Mutations in a nanobody against a DUF433 domain-containing protein

The nanobody covered a patch of its target, a DUF433 domain-containing protein, where short strands and a loop lay beside helices. This surface mixed nonpolar side chains with polar and acidic ones. All structures and outcomes below came from computed models of the interface, not from measurements.

Target sequence: MFSTIKLEDYFDFYSANDIRLKGHRVGIENILDYYLEGYTPEEINGNLPSLSLEEIHATITYYLHNRPQIDTYLADLTEDREQRYQEFYVNPPAIVRKLQAEMARRVTKKR

Starting nanobody: QVQLVESGGGLVQPGRSLRLSCAASGYIDNIYFEAWYRQAPGKQRELVASIIFDNIKLYADSVKGRFTISRDNGKNTVYLQMNSLKPEDTAVYYCNVGNKRYWGQGTQVTVSS

Numbering ran sequentially along each chain, not by an antibody scheme. Every mutation was made in the binder, on the best design so far, called the parent sequence. Target residues are identified as such, and all others belong to the binder.

1. The first variant combined F to W at position 33 (CDR1) with F to W at position 53 (CDR2). F33 had rested on target A16, and F53 on target I19, Q69 and I70. When it came to this pair, predicted binding got worse. No reliable pose emerged, though either larger ring may have crowded the interface.

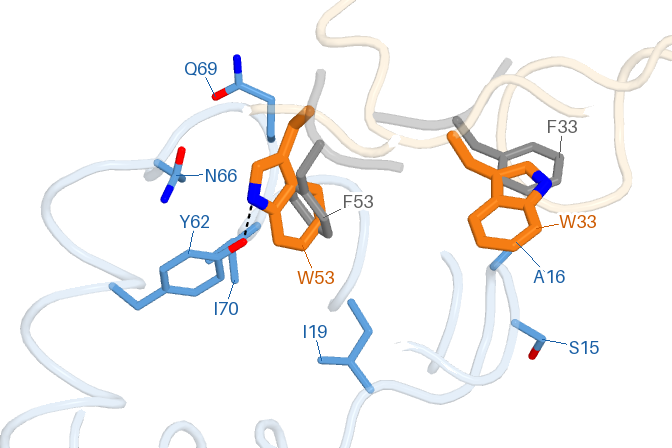
F to W at positions 33 and 53 near target A16, I19, Q69 and I70, with old side chains gray, new ones orange and target residues blue. The close-ups each come from a single predicted structure, whose polar contacts are dashed; only those that persist from model to model count as bonds in the text.

2. I to Y at position 56 (CDR2) accompanied R to S at position 101 (CDR3). I56 had touched target E8 and F13, while R101 formed a salt bridge with target D76. If these mutations were made, binding would probably be severely compromised. The binder could not be placed with confidence. Serine cannot form a salt bridge, but the bulkier tyrosine may also have contributed.

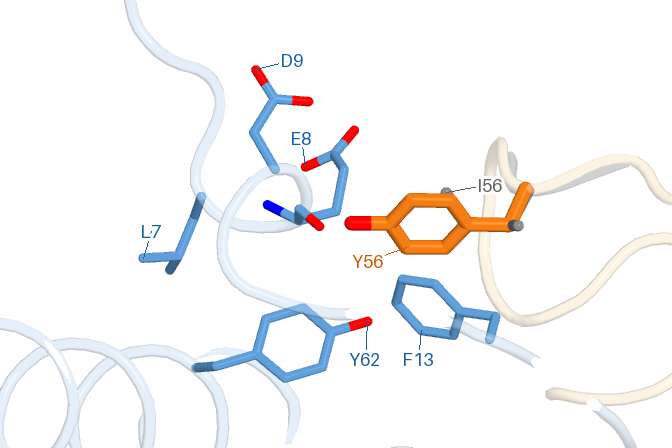
I to Y at position 56, overlaid on the parent pose, near target E8 and F13.

3. I to Q at position 52 changed a CDR2 residue that lay against target F13 and S15. Our calculations indicated that this mutation strongly disfavored complex formation. The new contacts were uncertain, but a polar amide was probably a poor replacement for hydrocarbon beside the target's phenyl ring.

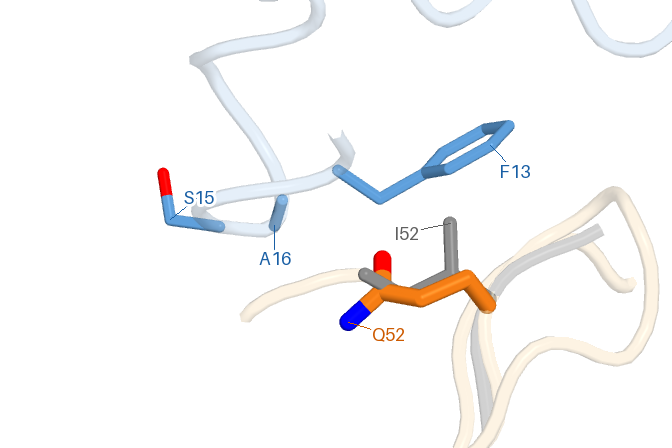
I to Q at position 52, overlaid on the parent pose, near target F13, S15 and A16.

4. N to T at position 30 (CDR1) came with I to L at position 52. N30 had touched target P68, and I52 target F13 and S15. The binder bearing both was predicted to fall far short of the parent sequence. No dependable pose was available to explain why such modest changes cost so much.

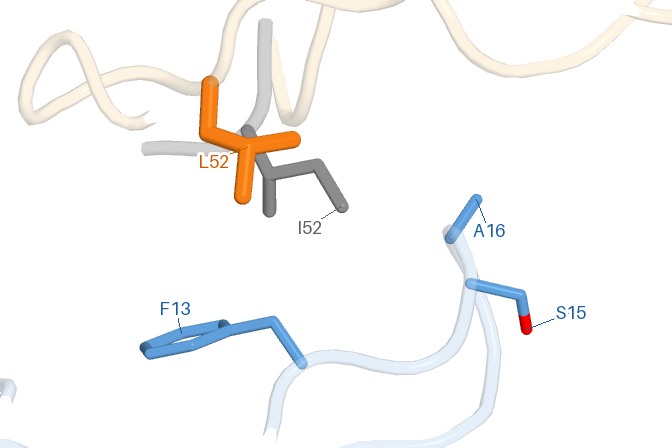
I to L at position 52, overlaid on the parent pose, near target F13, S15 and A16.

5. F to M at position 53 and R to Q at position 101 replaced the ring against target I19, Q69 and I70 and the charge paired with target D76. Here, predicted binding got much worse. The pose was unresolved. Losing the salt bridge was a plausible cause, although the mutations were not separated.

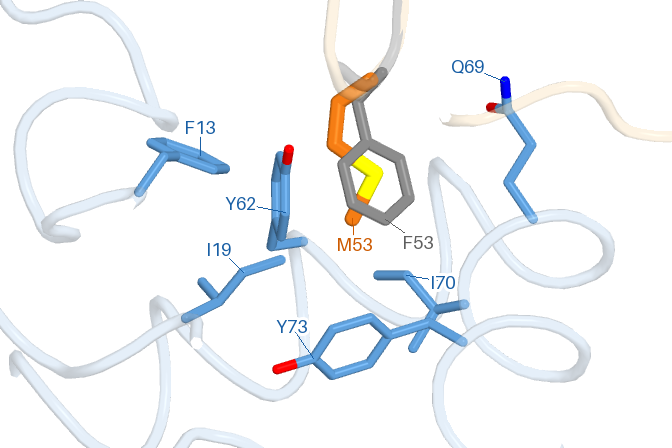
F to M at position 53, overlaid on the parent pose, near target I19, Q69 and I70.

6. Y to K at position 32 changed a CDR1 residue nestled among target A16, Q69, T72, Y73 and D76, with hydrogen bonds to the target's A16 backbone and D76. If this mutation were made, binding would probably be badly weakened. No trustworthy placement followed. Lysine could in principle pair with an aspartate, but it likely could not replace the ring's packing and the hydroxyl's bonding.

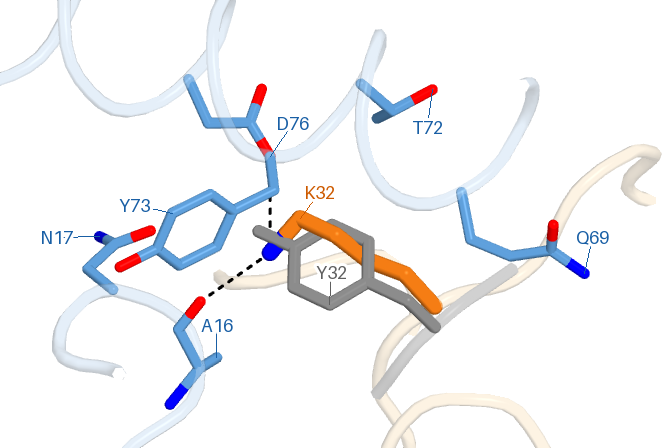
Y to K at position 32 near target A16, Y73 and D76.

7. F to Y at position 53 added a hydroxyl to the ring against target I19, Q69 and I70, while R to K at position 101 shortened the partner of target D76. Our calculations indicated that the pair strongly disfavored complex formation. The geometry remained unclear. Burying a hydroxyl or losing arginine's reach could each have been costly, even with the charge preserved.

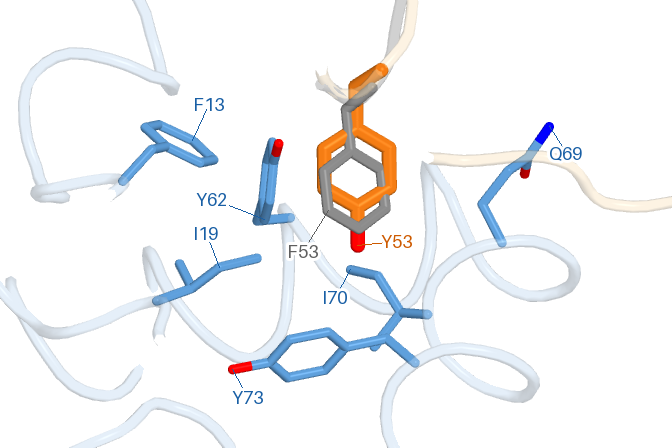
F to Y at position 53 near target I19, Q69 and I70.

8. I to T at position 31 and Y to T at position 32 altered adjacent CDR1 residues. I31 had only grazed target Q69, whereas Y32 linked target A16 and D76. The resulting binder was predicted to underperform the parent sequence by a wide margin. It had no reliable pose, and the missing tyrosine seemed the likelier cause, given its broader contacts.

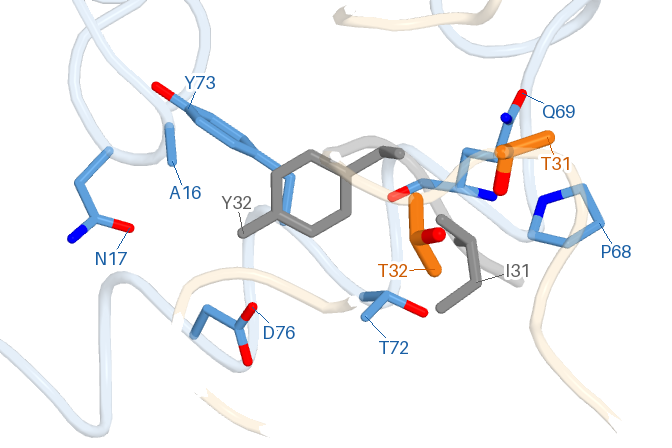
I to T at position 31 and Y to T at position 32, overlaid on the parent pose, near target A16, Q69 and D76.

9. Y to S at position 32 and R to N at position 101 replaced side chains that both engaged target D76. With these mutations, modelled binding fell sharply. New contacts could not be assigned, but the short, neutral replacements probably could not reach that aspartate.

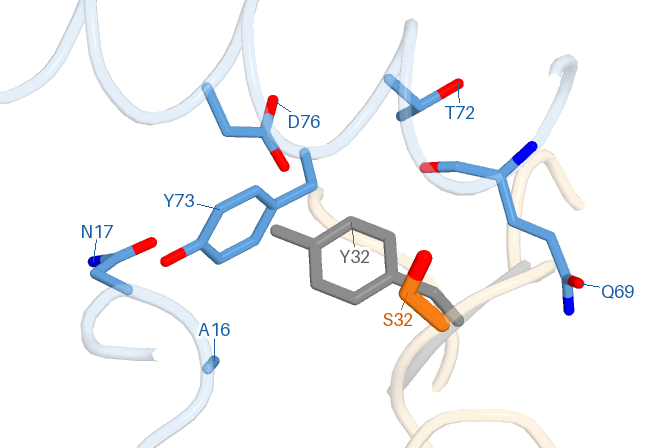
Y to S at position 32, overlaid on the parent pose, near target A16, Y73 and D76.

10. Y to K at position 32 was paired with F to Y at position 33, both old rings having touched target A16. If both were made, binding would probably be greatly impaired. The pose was again uncertain. K32 alone had been very damaging, so this said little about Y33. The starting nanobody remained the parent sequence.

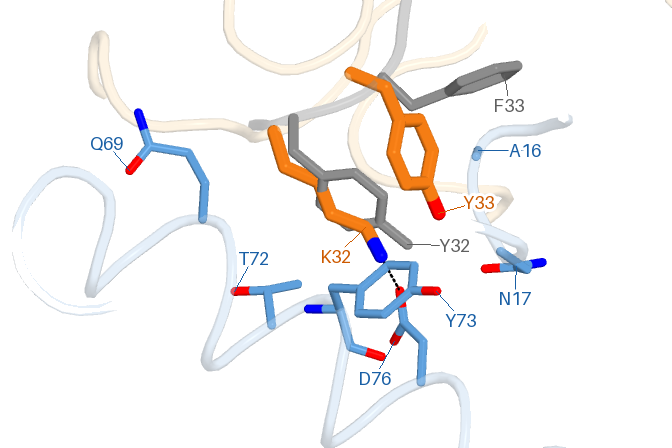
Y to K at position 32 and F to Y at position 33 near target A16, N17 and D76.

11. D to R at position 54 reversed the charge of a CDR2 residue with no lasting target contact. Our calculations indicated that it favored complex formation, and the variant became the parent sequence. R54 made no stable contact either, and I56 lost touch with target E8, so contacts did not explain the gain. Removing a negative charge near an acidic target may have helped.

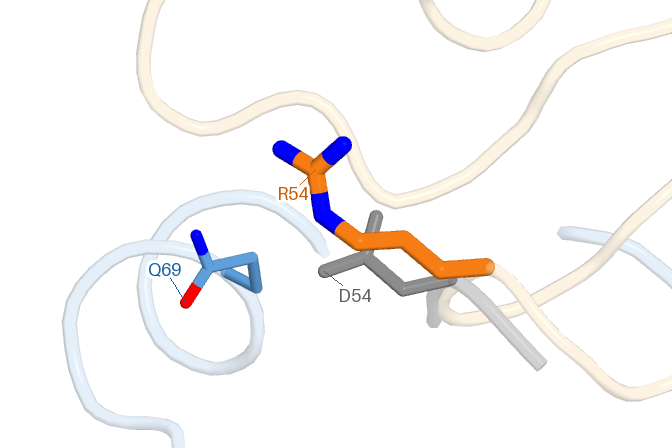
D to R at position 54 near target Q69.

12. Y to W at position 32 enlarged the ring bridging target A16 and D76. The binder bearing it underperformed the parent sequence in the prediction. W32 kept the packing and the hydrogen bond to target D76 but lost the bond to the target's A16 backbone, a likely reason for the decline. I52 also left target S15, although F53 gained target Y62 and Y73, and I56 regained target E8.

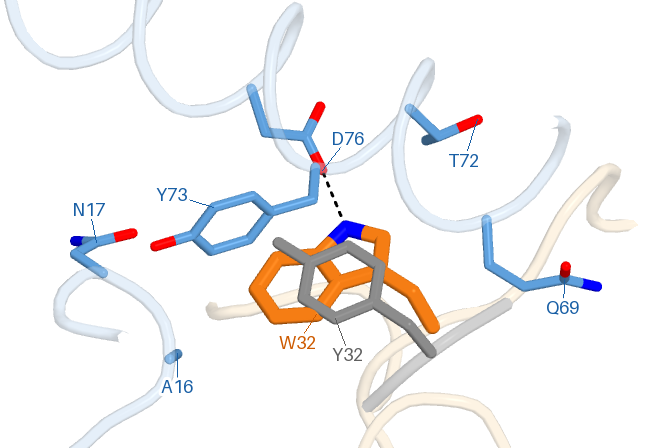
Y to W at position 32 near target A16, Y73 and D76.

13. N to S at position 55 (CDR2) came with N to G at position 99 (CDR3). N55 had brushed target E8, while N99 lay on target A16 and hydrogen-bonded to target N17. When it came to this pair, predicted binding got much worse. S55 still brushed target E8, but G99 lost the hydrogen bond and scarcely reached target A16. Y32 lost its bond to the target backbone, and I52 left target S15. A looser hold on this strand and loop probably outweighed a new salt bridge from K100 to target D80 and renewed I56 contact with target E8.

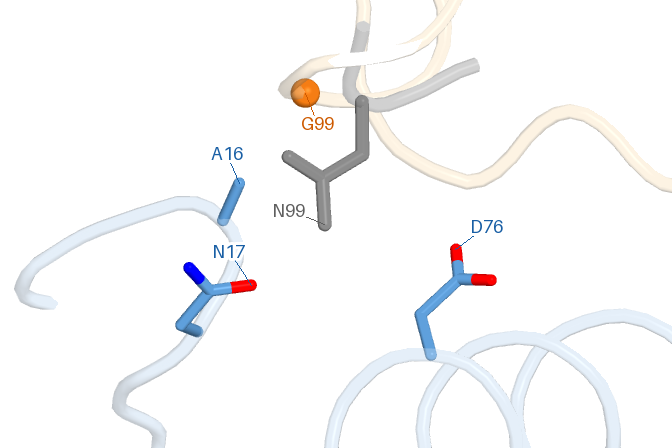
N to G at position 99 near target A16, N17 and D76.

14. Y to L at position 32 put an aliphatic side chain where tyrosine had bonded to target A16 and D76. If this mutation were made, binding would probably suffer greatly. No convincing pose was found, suggesting that hydrophobicity alone was insufficient here.

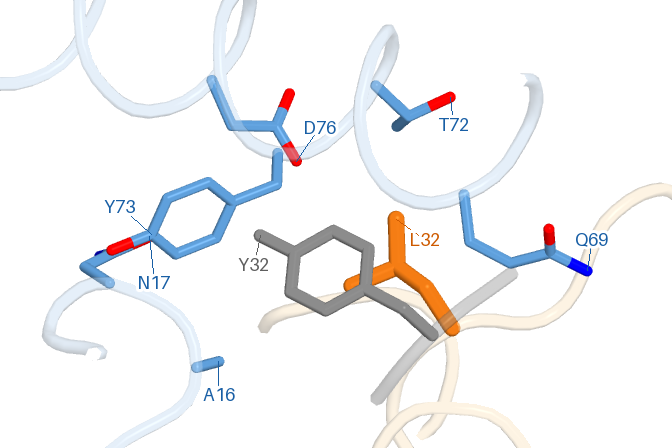
Y to L at position 32 near target A16, Y73 and D76.

15. N to S at position 30 shortened the residue resting on target P68. Our calculations indicated that it favored complex formation, and it was carried forward. S30 kept that contact and gained a backbone hydrogen bond to target T72, while I56 regained target E8. The small, unbranched side chain may have let CDR1 settle closer to the helix.

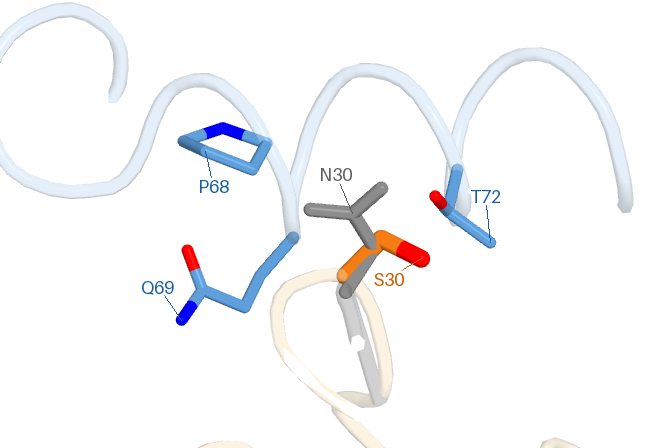
N to S at position 30 near target P68, Q69 and T72.

16. L to F at position 58 enlarged a CDR2 residue that skimmed target F13, Y14 and S15. The binder bearing it was predicted to underperform the parent sequence. F58 pressed against target F13 and Y14, but a hydrogen bond from N55 to target E8 disappeared. The added bulk may have shifted CDR2.

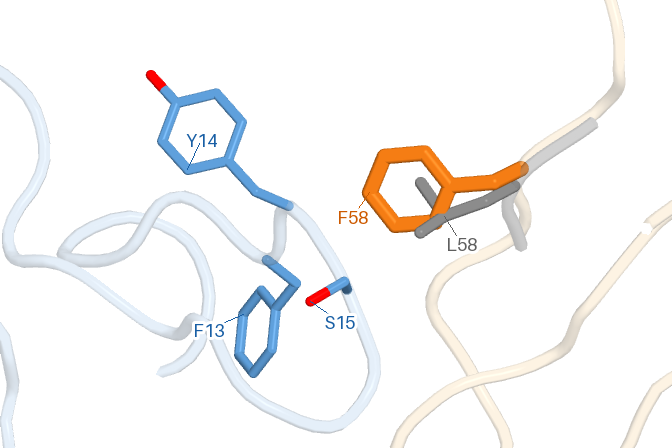
L to F at position 58 near target F13, Y14 and S15.

17. F to Y at position 33 joined I to L at position 52. F33 had touched target A16, and I52 target F13 and S15. With this combination, predicted binding got better, and both mutations were kept. Y33 stayed on target A16, while L52 lay against target S15 and A16. These small shifts did not clearly explain the gain. Each mutation had appeared in a much poorer variant, so the accompanying mutations or the changed parent sequence apparently mattered.

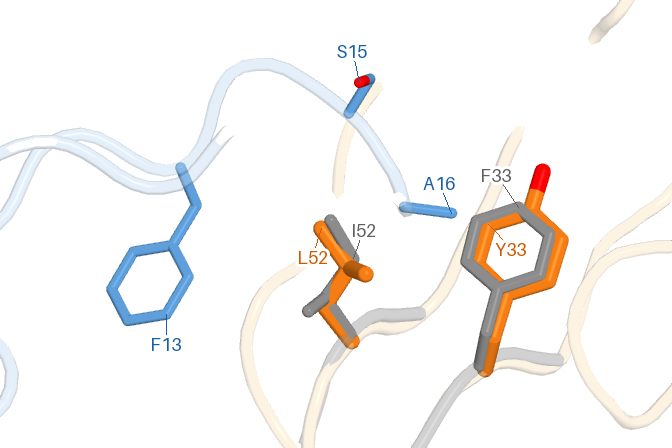
F to Y at position 33 and I to L at position 52 near target F13, S15 and A16.

18. F to M at position 53 came with K to N at position 57 (CDR2). F53 had contacted target F13, I19, Q69 and I70, while K57 had no persistent partner. If both were made, binding would probably be improved, and this variant became the parent sequence. M53 met target Y62, N66, Q69 and I70, L52 traded target A16 for target F13 and I19, and N57 remained unengaged. Flexible methionine may have allowed better joint packing with leucine, though a contribution from N57 was not excluded. Unlike variant 5, this one retained R101.

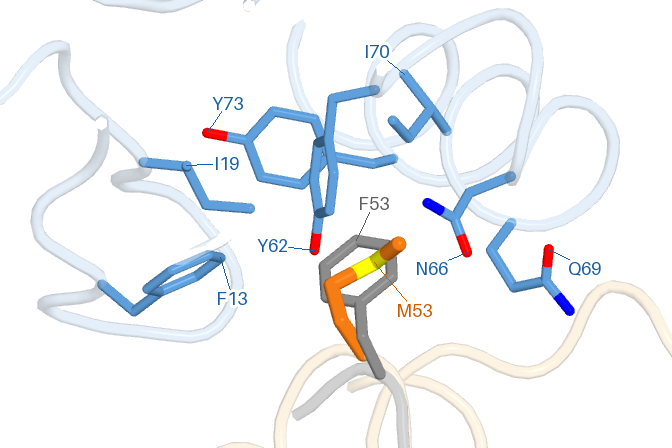
F to M at position 53 near target Y62, N66, Q69 and I70.

19. R to G at position 54 removed a side chain that only grazed target Q69. The binder bearing it was predicted to perform about like the parent sequence, which was retained. G54 had no lasting contact, suggesting that the earlier gain here owed more to losing aspartate than to adding arginine.

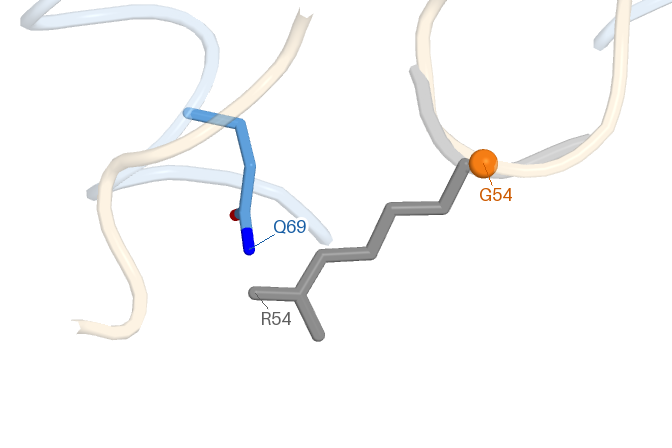
R to G at position 54 near target Q69.

The best design was variant 18, carrying S30, Y33, L52, M53, R54 and N57. It was predicted to bind far better than the starting nanobody, and its interface was modelled with confidence.

Final nanobody: QVQLVESGGGLVQPGRSLRLSCAASGYIDSIYYEAWYRQAPGKQRELVASILMRNINLYADSVKGRFTISRDNGKNTVYLQMNSLKPEDTAVYYCNVGNKRYWGQGTQVTVSS

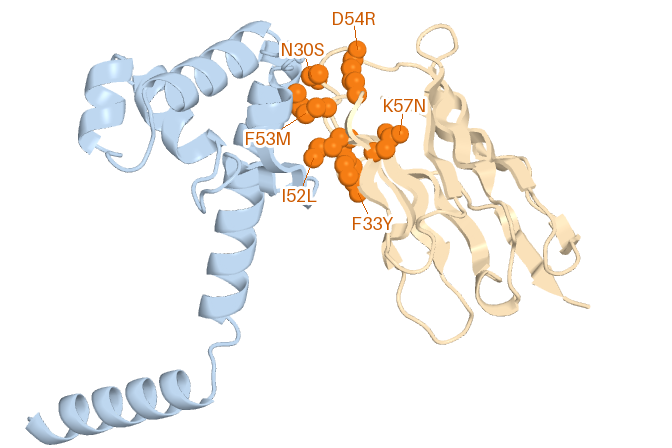
The final complex, with the target pale blue, the binder pale orange and side chains that differ from the start as orange spheres.

The predictions favored tyrosine at position 32, packed between the target's loop and helix and hydrogen-bonded to target A16 and D76. Tryptophan fell short there, and every variant without an aromatic ring at that position fared far worse. In CDR3, the favored designs kept N99 bonded to target N17 and R101 paired with target D76, although neither was mutated alone. In CDR1, they had a small serine at position 30 beside target P68 and T72 and an aromatic ring at position 33 on target A16. The final model also held a backbone hydrogen bond from D29 to target Q69.

In CDR2, the predictions favored medium-sized nonpolar side chains: L52 against target F13 and I19, M53 against target Y62 and I70, and I56 against target E8 and F13, with polar N55 bonding to target E8. They argued against glutamine at position 52, aspartate at position 54 and phenylalanine at position 58. Less certainly, because the evidence came from paired mutations, they also argued against enlarging the original ring at position 53 or placing tyrosine at position 56.